# Designing a nanobody against a DUF1667 protein

The target is a DUF1667 domain-containing protein from a Clostridiaceae bacterium.

Target sequence: MKKRIICTVCPQGCEITATFEGDKIVEFTGYGCPRGVEFARTEFTNPLRILSTSVKVEGGCYPLVSVRSDRGIPRSDLMDCMDIIRQVSVKVGTKRGSVVIEHILGSEANVITTADAK

Starting nanobody: QVQLQESGGGLVQAGGSLRLSCTASGRTRGIRISGWFRQAPGKEREFVATVDLYSGSTDYADSVKGRFTISRDNAKNTVYLQMNSLKPEDTAVYYCAASPIGSLRDEDKYNYWGQGTQVTVSS

The site on the target includes helical residues (Asp77, Asp80, Asp83, Ile84, Gln87), the adjoining Val88, and a strand and loop running from Val100 to Glu108. Numbering is sequential along each chain and follows no antibody scheme. All structures and binding changes here are computed predictions, with no measurement to confirm them.

In the starting binder, CDR1 forms salt bridges from Arg27 to target Asp83 and from Arg29 to Asp77 and Asp80. Binder Arg32 and Tyr54 hydrogen-bond to the target backbone at Glu102 and Gly106, respectively. In CDR3, Pro100 rests on target Ile84 and Ile101 on Val88, while Asn111 and Tyr112 hydrogen-bond to target Gln87. Every mutation is made in the binder, on the best design so far, called the current lead.

Step 1. Arg29His, in CDR1, ranks worse than the starting design. Arginine pairs with target Asp77 and Asp80, whereas the histidine variant cannot be placed with confidence. A shorter, mostly neutral side chain probably serves these acids poorly, and Arg29 stays.

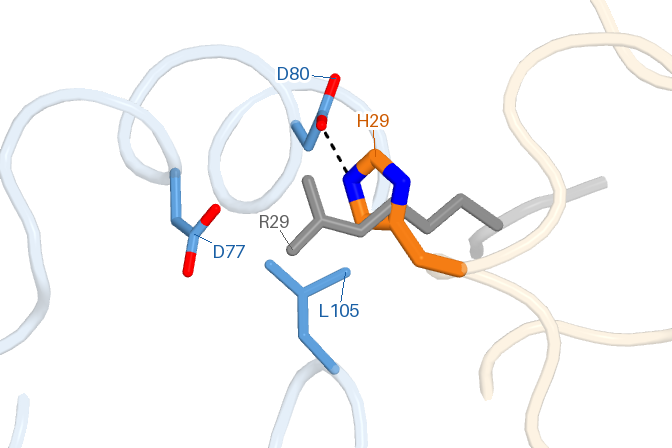
Arg29His is shown near Asp77, Asp80 and Leu105, with the old side chain gray, the new one orange and target residues blue. These views use one predicted model apiece and draw its polar contacts as dashes; the text follows the consensus of the predictions, so the two can differ.

Step 2. Ser55Tyr, in CDR2, is predicted to be helpful. Serine has no stable contact, but tyrosine lies against target Glu102 and His103 and hydrogen-bonds to both. Binder Arg32 also gains a salt bridge to Glu102. The larger side chain seems to span a gap that serine cannot, and this design becomes the current lead.

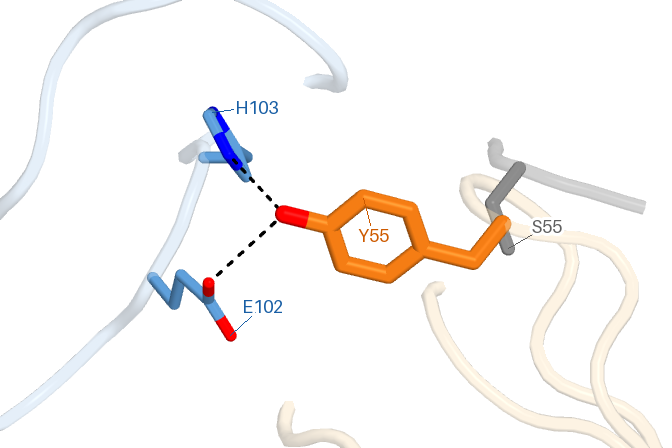
Ser55Tyr is shown with target Glu102 and His103.

Step 3. Arg32Asn, Tyr55Leu and Ile101Val, one in each CDR, together rank far worse and are dropped. The original residues engage target Glu102, His103 and Val88, and no reliable pose emerges for their replacements. Removing both a positive charge and a hydroxyl beside Glu102 is a plausible cause, though the mutations cannot be judged separately.

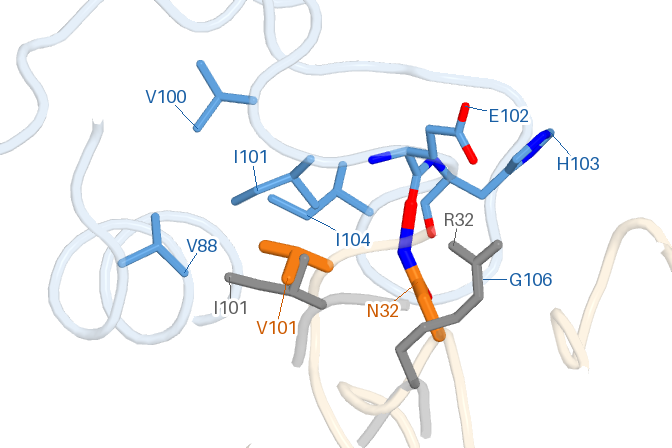
Arg32Asn and Ile101Val are shown with target residues including Val88, Glu102 and His103.

Step 4. Arg27Asn, in CDR1, is predicted to be harmless but brings no gain. In the current lead, arginine forms salt bridges with target Asp80 and Asp83; asparagine instead hydrogen-bonds to Asp80. A neutral polar contact apparently suffices here. The current lead is unchanged.

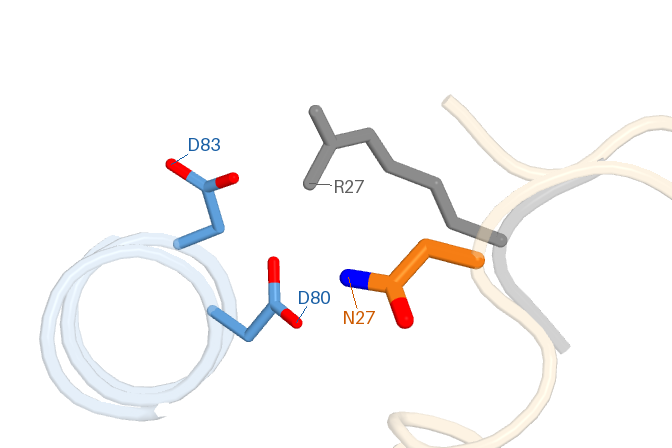
Arg27Asn is shown beside target Asp80 and Asp83.

Step 5. Gly30Pro in CDR1, Tyr55Ile in CDR2 and Asn111Val in CDR3 make the design far less likely to bind, by the model. Beforehand, Gly30 only grazes target Ile84 and Leu105, and Asn111 grazes Gln87, while Tyr55 hydrogen-bonds to target Glu102 and His103. The variant's placement is uncertain. Isoleucine cannot supply those bonds and proline may distort the loop, so either could contribute. None is kept.

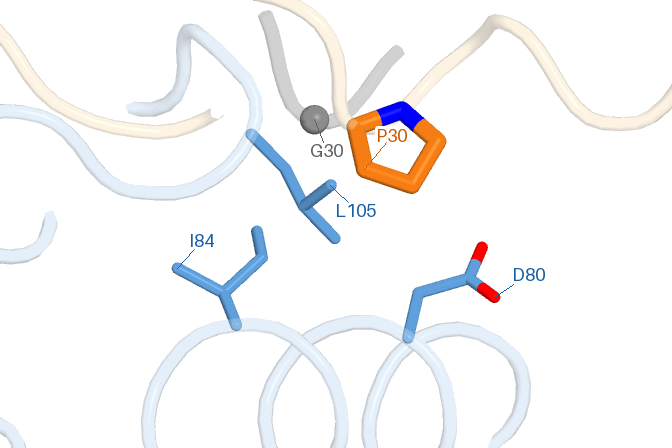
Gly30Pro is shown with target Asp80, Ile84 and Leu105.

Step 6. Lys109Arg, in CDR3, ranks about the same and is not adopted. Lysine lightly brushes target Glu58. Arginine hydrogen-bonds to target Ser89 but also approaches the positive Lys91, so repulsion may cancel the benefit.

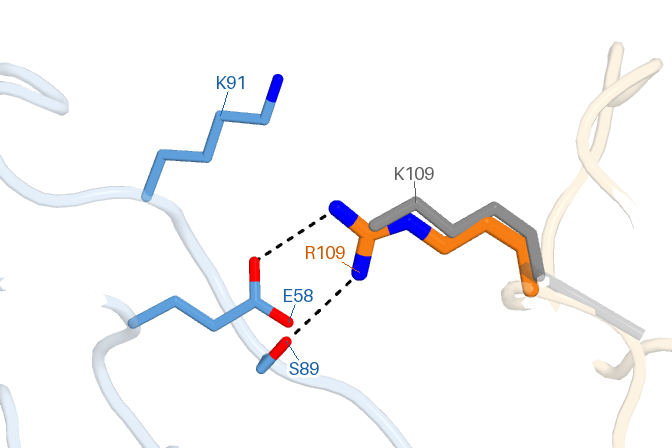
Lys109Arg is shown among target Glu58, Ser89 and Lys91.

Step 7. Arg27Gly and Gly30Ser in CDR1, with Tyr55Gly in CDR2, are computed to be unfavorable. The glycines remove side chains that engage target Asp80, Asp83, Glu102 and His103, which may explain the decline. Without a trustworthy pose, it is unclear what serine does in place of Gly30's faint contacts. The current lead stands.

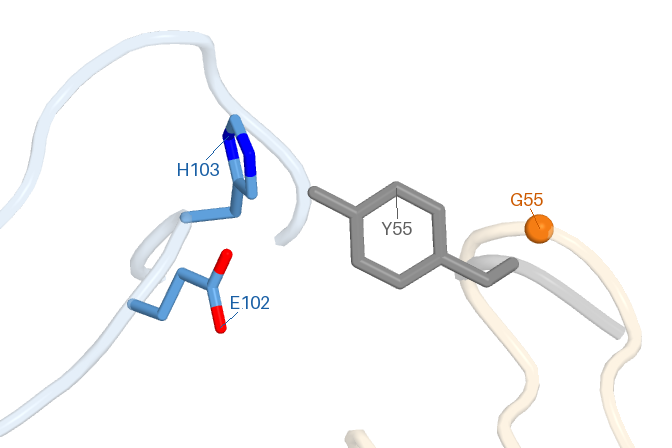
Tyr55Gly is shown beside target Glu102 and His103.

Step 8. With Gly30Trp in CDR1, the design is predicted to bind far more tightly. Where glycine hardly reaches the target, tryptophan spreads across Asp80, Asp83, Ile84 and Gln87 of the helix and hydrogen-bonds to Asp80. Its broad ring and NH donor seem well matched to this partly nonpolar, partly acidic surface. Elsewhere, binder Tyr54 gains a hydrogen bond to target His103 and Tyr112 settles against Gln87, while binder Arg27 loses its bridge to Asp83 and Tyr55 its packing against His103. This becomes the current lead.

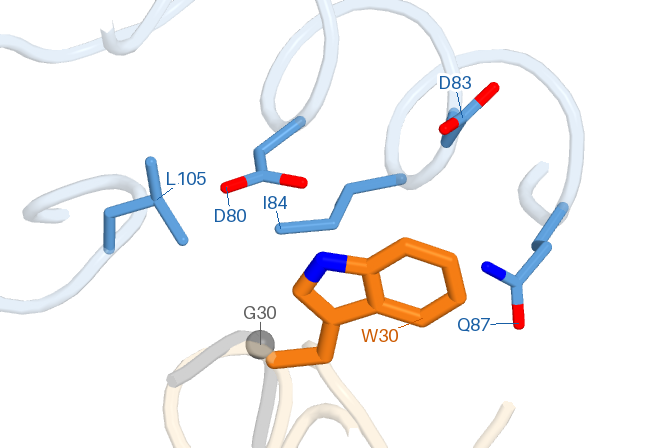
Gly30Trp is shown with target Asp80, Asp83, Ile84, Gln87 and Leu105.

Step 9. Trp30Arg and Arg32Asn in CDR1, plus Tyr54Asp in CDR2, are predicted to be very harmful. They remove the ring covering the target helix, the charge paired with Glu102, and the ring against His103 and Gly106. The model finds no convincing arrangement for the variant, perhaps because both parts of the site are disturbed at once. All are discarded.

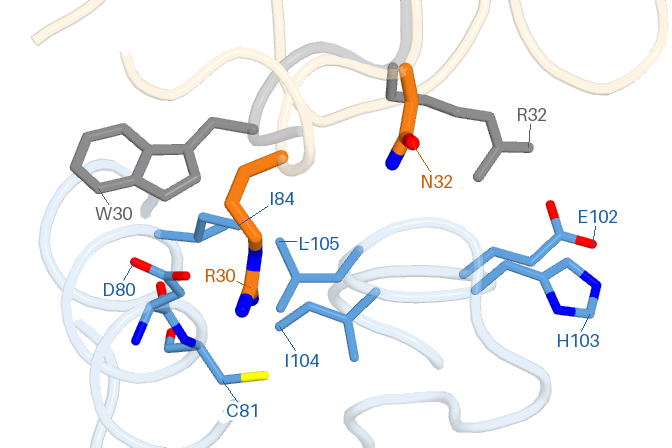
Trp30Arg and Arg32Asn are laid onto the earlier design's pose, near target Asp80, Ile84, Glu102 and His103.

Step 10. Arg32Tyr, Tyr55Phe and Ile101Pro, spread over the three CDRs, rank far worse, and the current lead stays. Target Glu102 is deprived of the charge and hydroxyl that partner it, and proline replaces the binder's contact with Val88. The new contacts cannot be assigned reliably; lost polar bonds and an altered CDR3 shape are both possible causes.

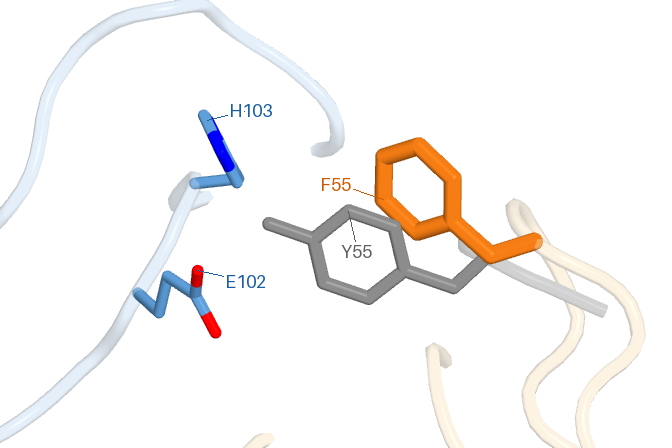
Tyr55Phe is laid onto the earlier design's pose beside target Glu102 and His103.

Step 11. The CDR2 variant Tyr54Thr is predicted to bind more weakly. Tyrosine covers target His103 and Gly106 and hydrogen-bonds to His103, whereas threonine merely skims Gly106. Binder Tyr55 also stops packing against Glu102, although Arg29 regains a salt bridge to target Asp80. Threonine is probably too small to cover this loop, so Tyr54 stays.

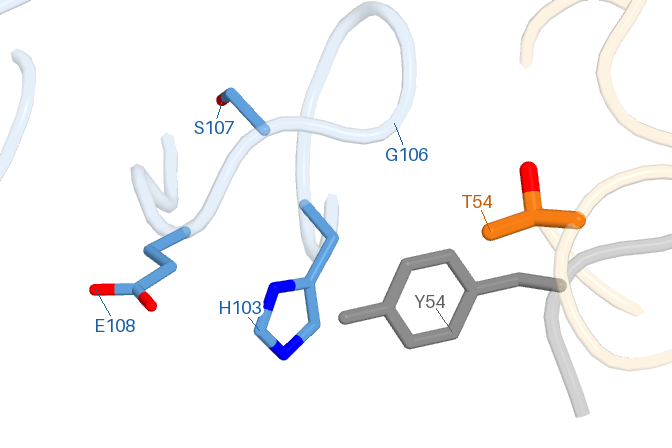
Tyr54Thr is shown with target His103, Gly106, Ser107 and Glu108.

Step 12. Arg27Lys, Tyr54Phe and Ile101Phe, one per CDR, are computed to be unfavorable and are not kept. Lysine preserves the salt bridge to target Asp80. Binder Phe54 still lies on His103 and Gly106 but lacks the hydrogen bond, and Phe101 touches target Gln87 as well as Val88. These contacts do not clearly explain the decline.

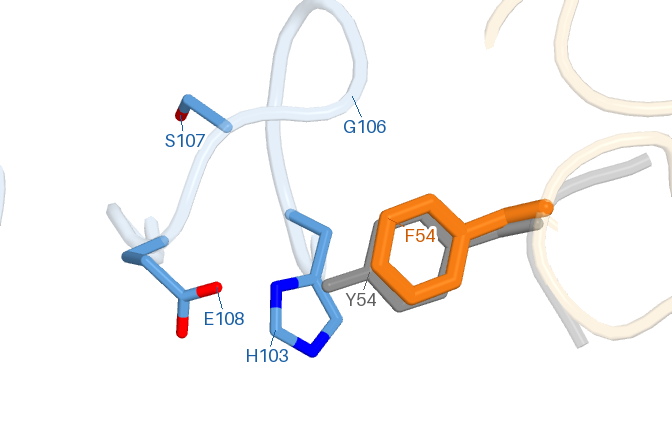
Tyr54Phe, one of this step's mutations, is shown near target His103 and Gly106.

Step 13. Tyr54Phe alone ranks level with the current lead, which is retained. The ring keeps its contacts with target His103 and Gly106 without the hydrogen bond. Set beside threonine, this suggests that the ring matters more than the hydroxyl. It also suggests that the loss in step 12 comes from the other mutations or from the combination.

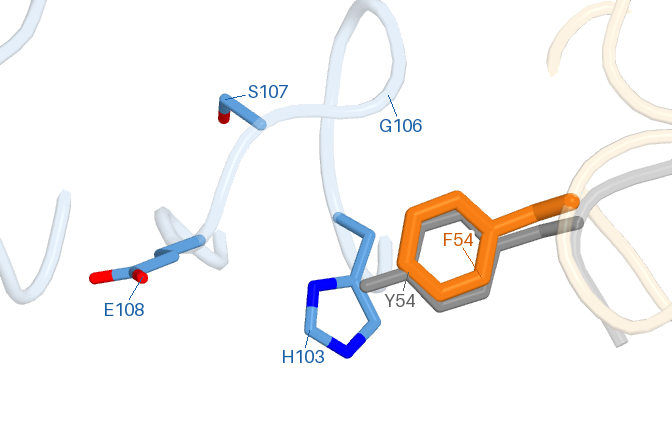
Tyr54Phe is shown with target His103, Gly106, Ser107 and Glu108.

Step 14. Trp30Ile, in CDR1, leaves the design far less likely to bind, by the model. Isoleucine touches target Asp80 and Ile84 but gives up the hydrogen bond and the packing against Asp83 and Gln87. Binder Tyr54 shifts from target His103 to Leu105, and Tyr55 loses its hydrogen bond to Glu102. Added salt bridges from binder Arg27 and Arg29 do not compensate. Hydrophobicity alone appears insufficient, and Trp30 stays.

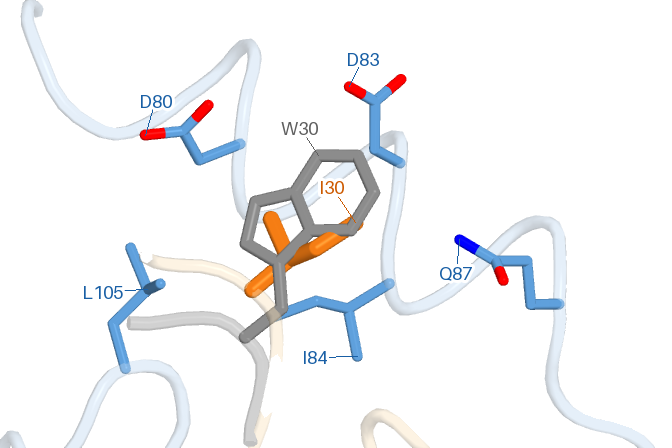
Trp30Ile is shown against target Asp80, Asp83, Ile84, Gln87 and Leu105.

Step 15. Arg27Lys in CDR1, with Pro100Leu and Ile101Ser in CDR3, ranks better. Lysine maintains the bridge to target Asp80, and leucine extends proline's contact with Ile84 to Gln87. Serine only brushes target Val88 and Val100, where isoleucine rested on Val88, and binder Tyr112 loses its packing against Gln87. Leucine's fuller coverage of the helix may outweigh these losses, but its effect is not isolated. All three are carried forward.

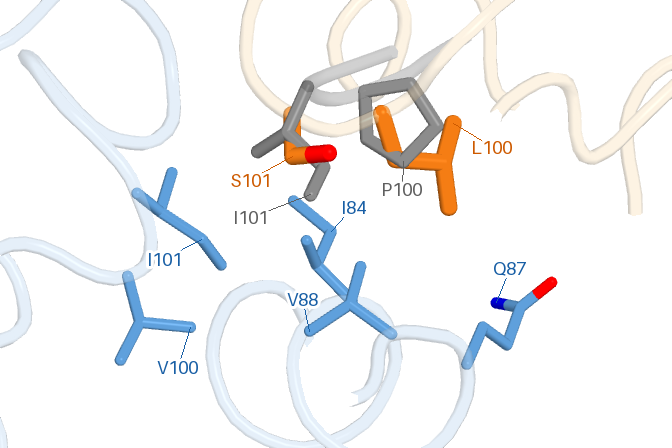
Pro100Leu and Ile101Ser are shown with target Ile84, Gln87, Val88, Val100 and Ile101.

The best design overall comes from step 15 and carries Arg27Lys, Gly30Trp, Ser55Tyr, Pro100Leu and Ile101Ser. It ranks far better than the start, and its interface is predicted with moderate confidence.

Final sequence: QVQLQESGGGLVQAGGSLRLSCTASGKTRWIRISGWFRQAPGKEREFVATVDLYYGSTDYADSVKGRFTISRDNAKNTVYLQMNSLKPEDTAVYYCAASLSGSLRDEDKYNYWGQGTQVTVSS

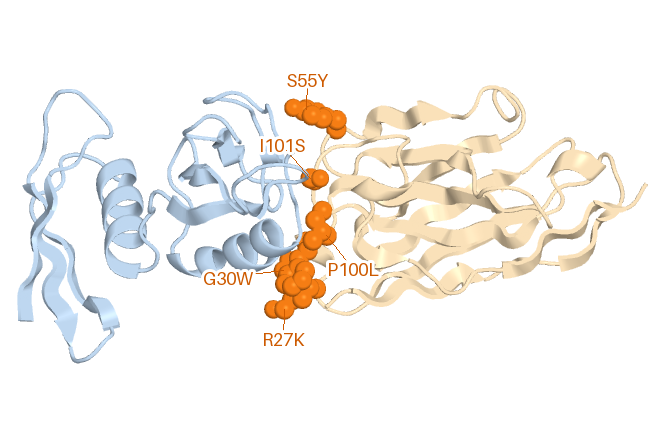
The final complex is shown with the target pale blue, the binder pale orange and side chains that differ from the start as orange spheres.

The predictions favor a binder that covers both the target helix and the neighboring strand and loop with aromatic rings, flanked by positive charges. The clearest preference is tryptophan at binder position 30, lying over target Asp80, Asp83 and Ile84. Tyrosine is favored at 55, reaching target Glu102 and His103, while either tyrosine or phenylalanine serves at 54.

Among the binder's charges, arginine is preferred to histidine at 29, facing target Asp77. Arg32 appears to suit target Glu102, although it is only ever changed alongside other residues. Position 27 is more tolerant, with arginine, lysine and asparagine each reaching target Asp80. In CDR3, Leu100 and Ser101 are favored as a set with Lys27.

The predictions argue against shrinking the side chains at 30 and 54, and against combinations that strip away the partners of target Glu102. New loop prolines also deserve caution, though that evidence comes only from combined mutations.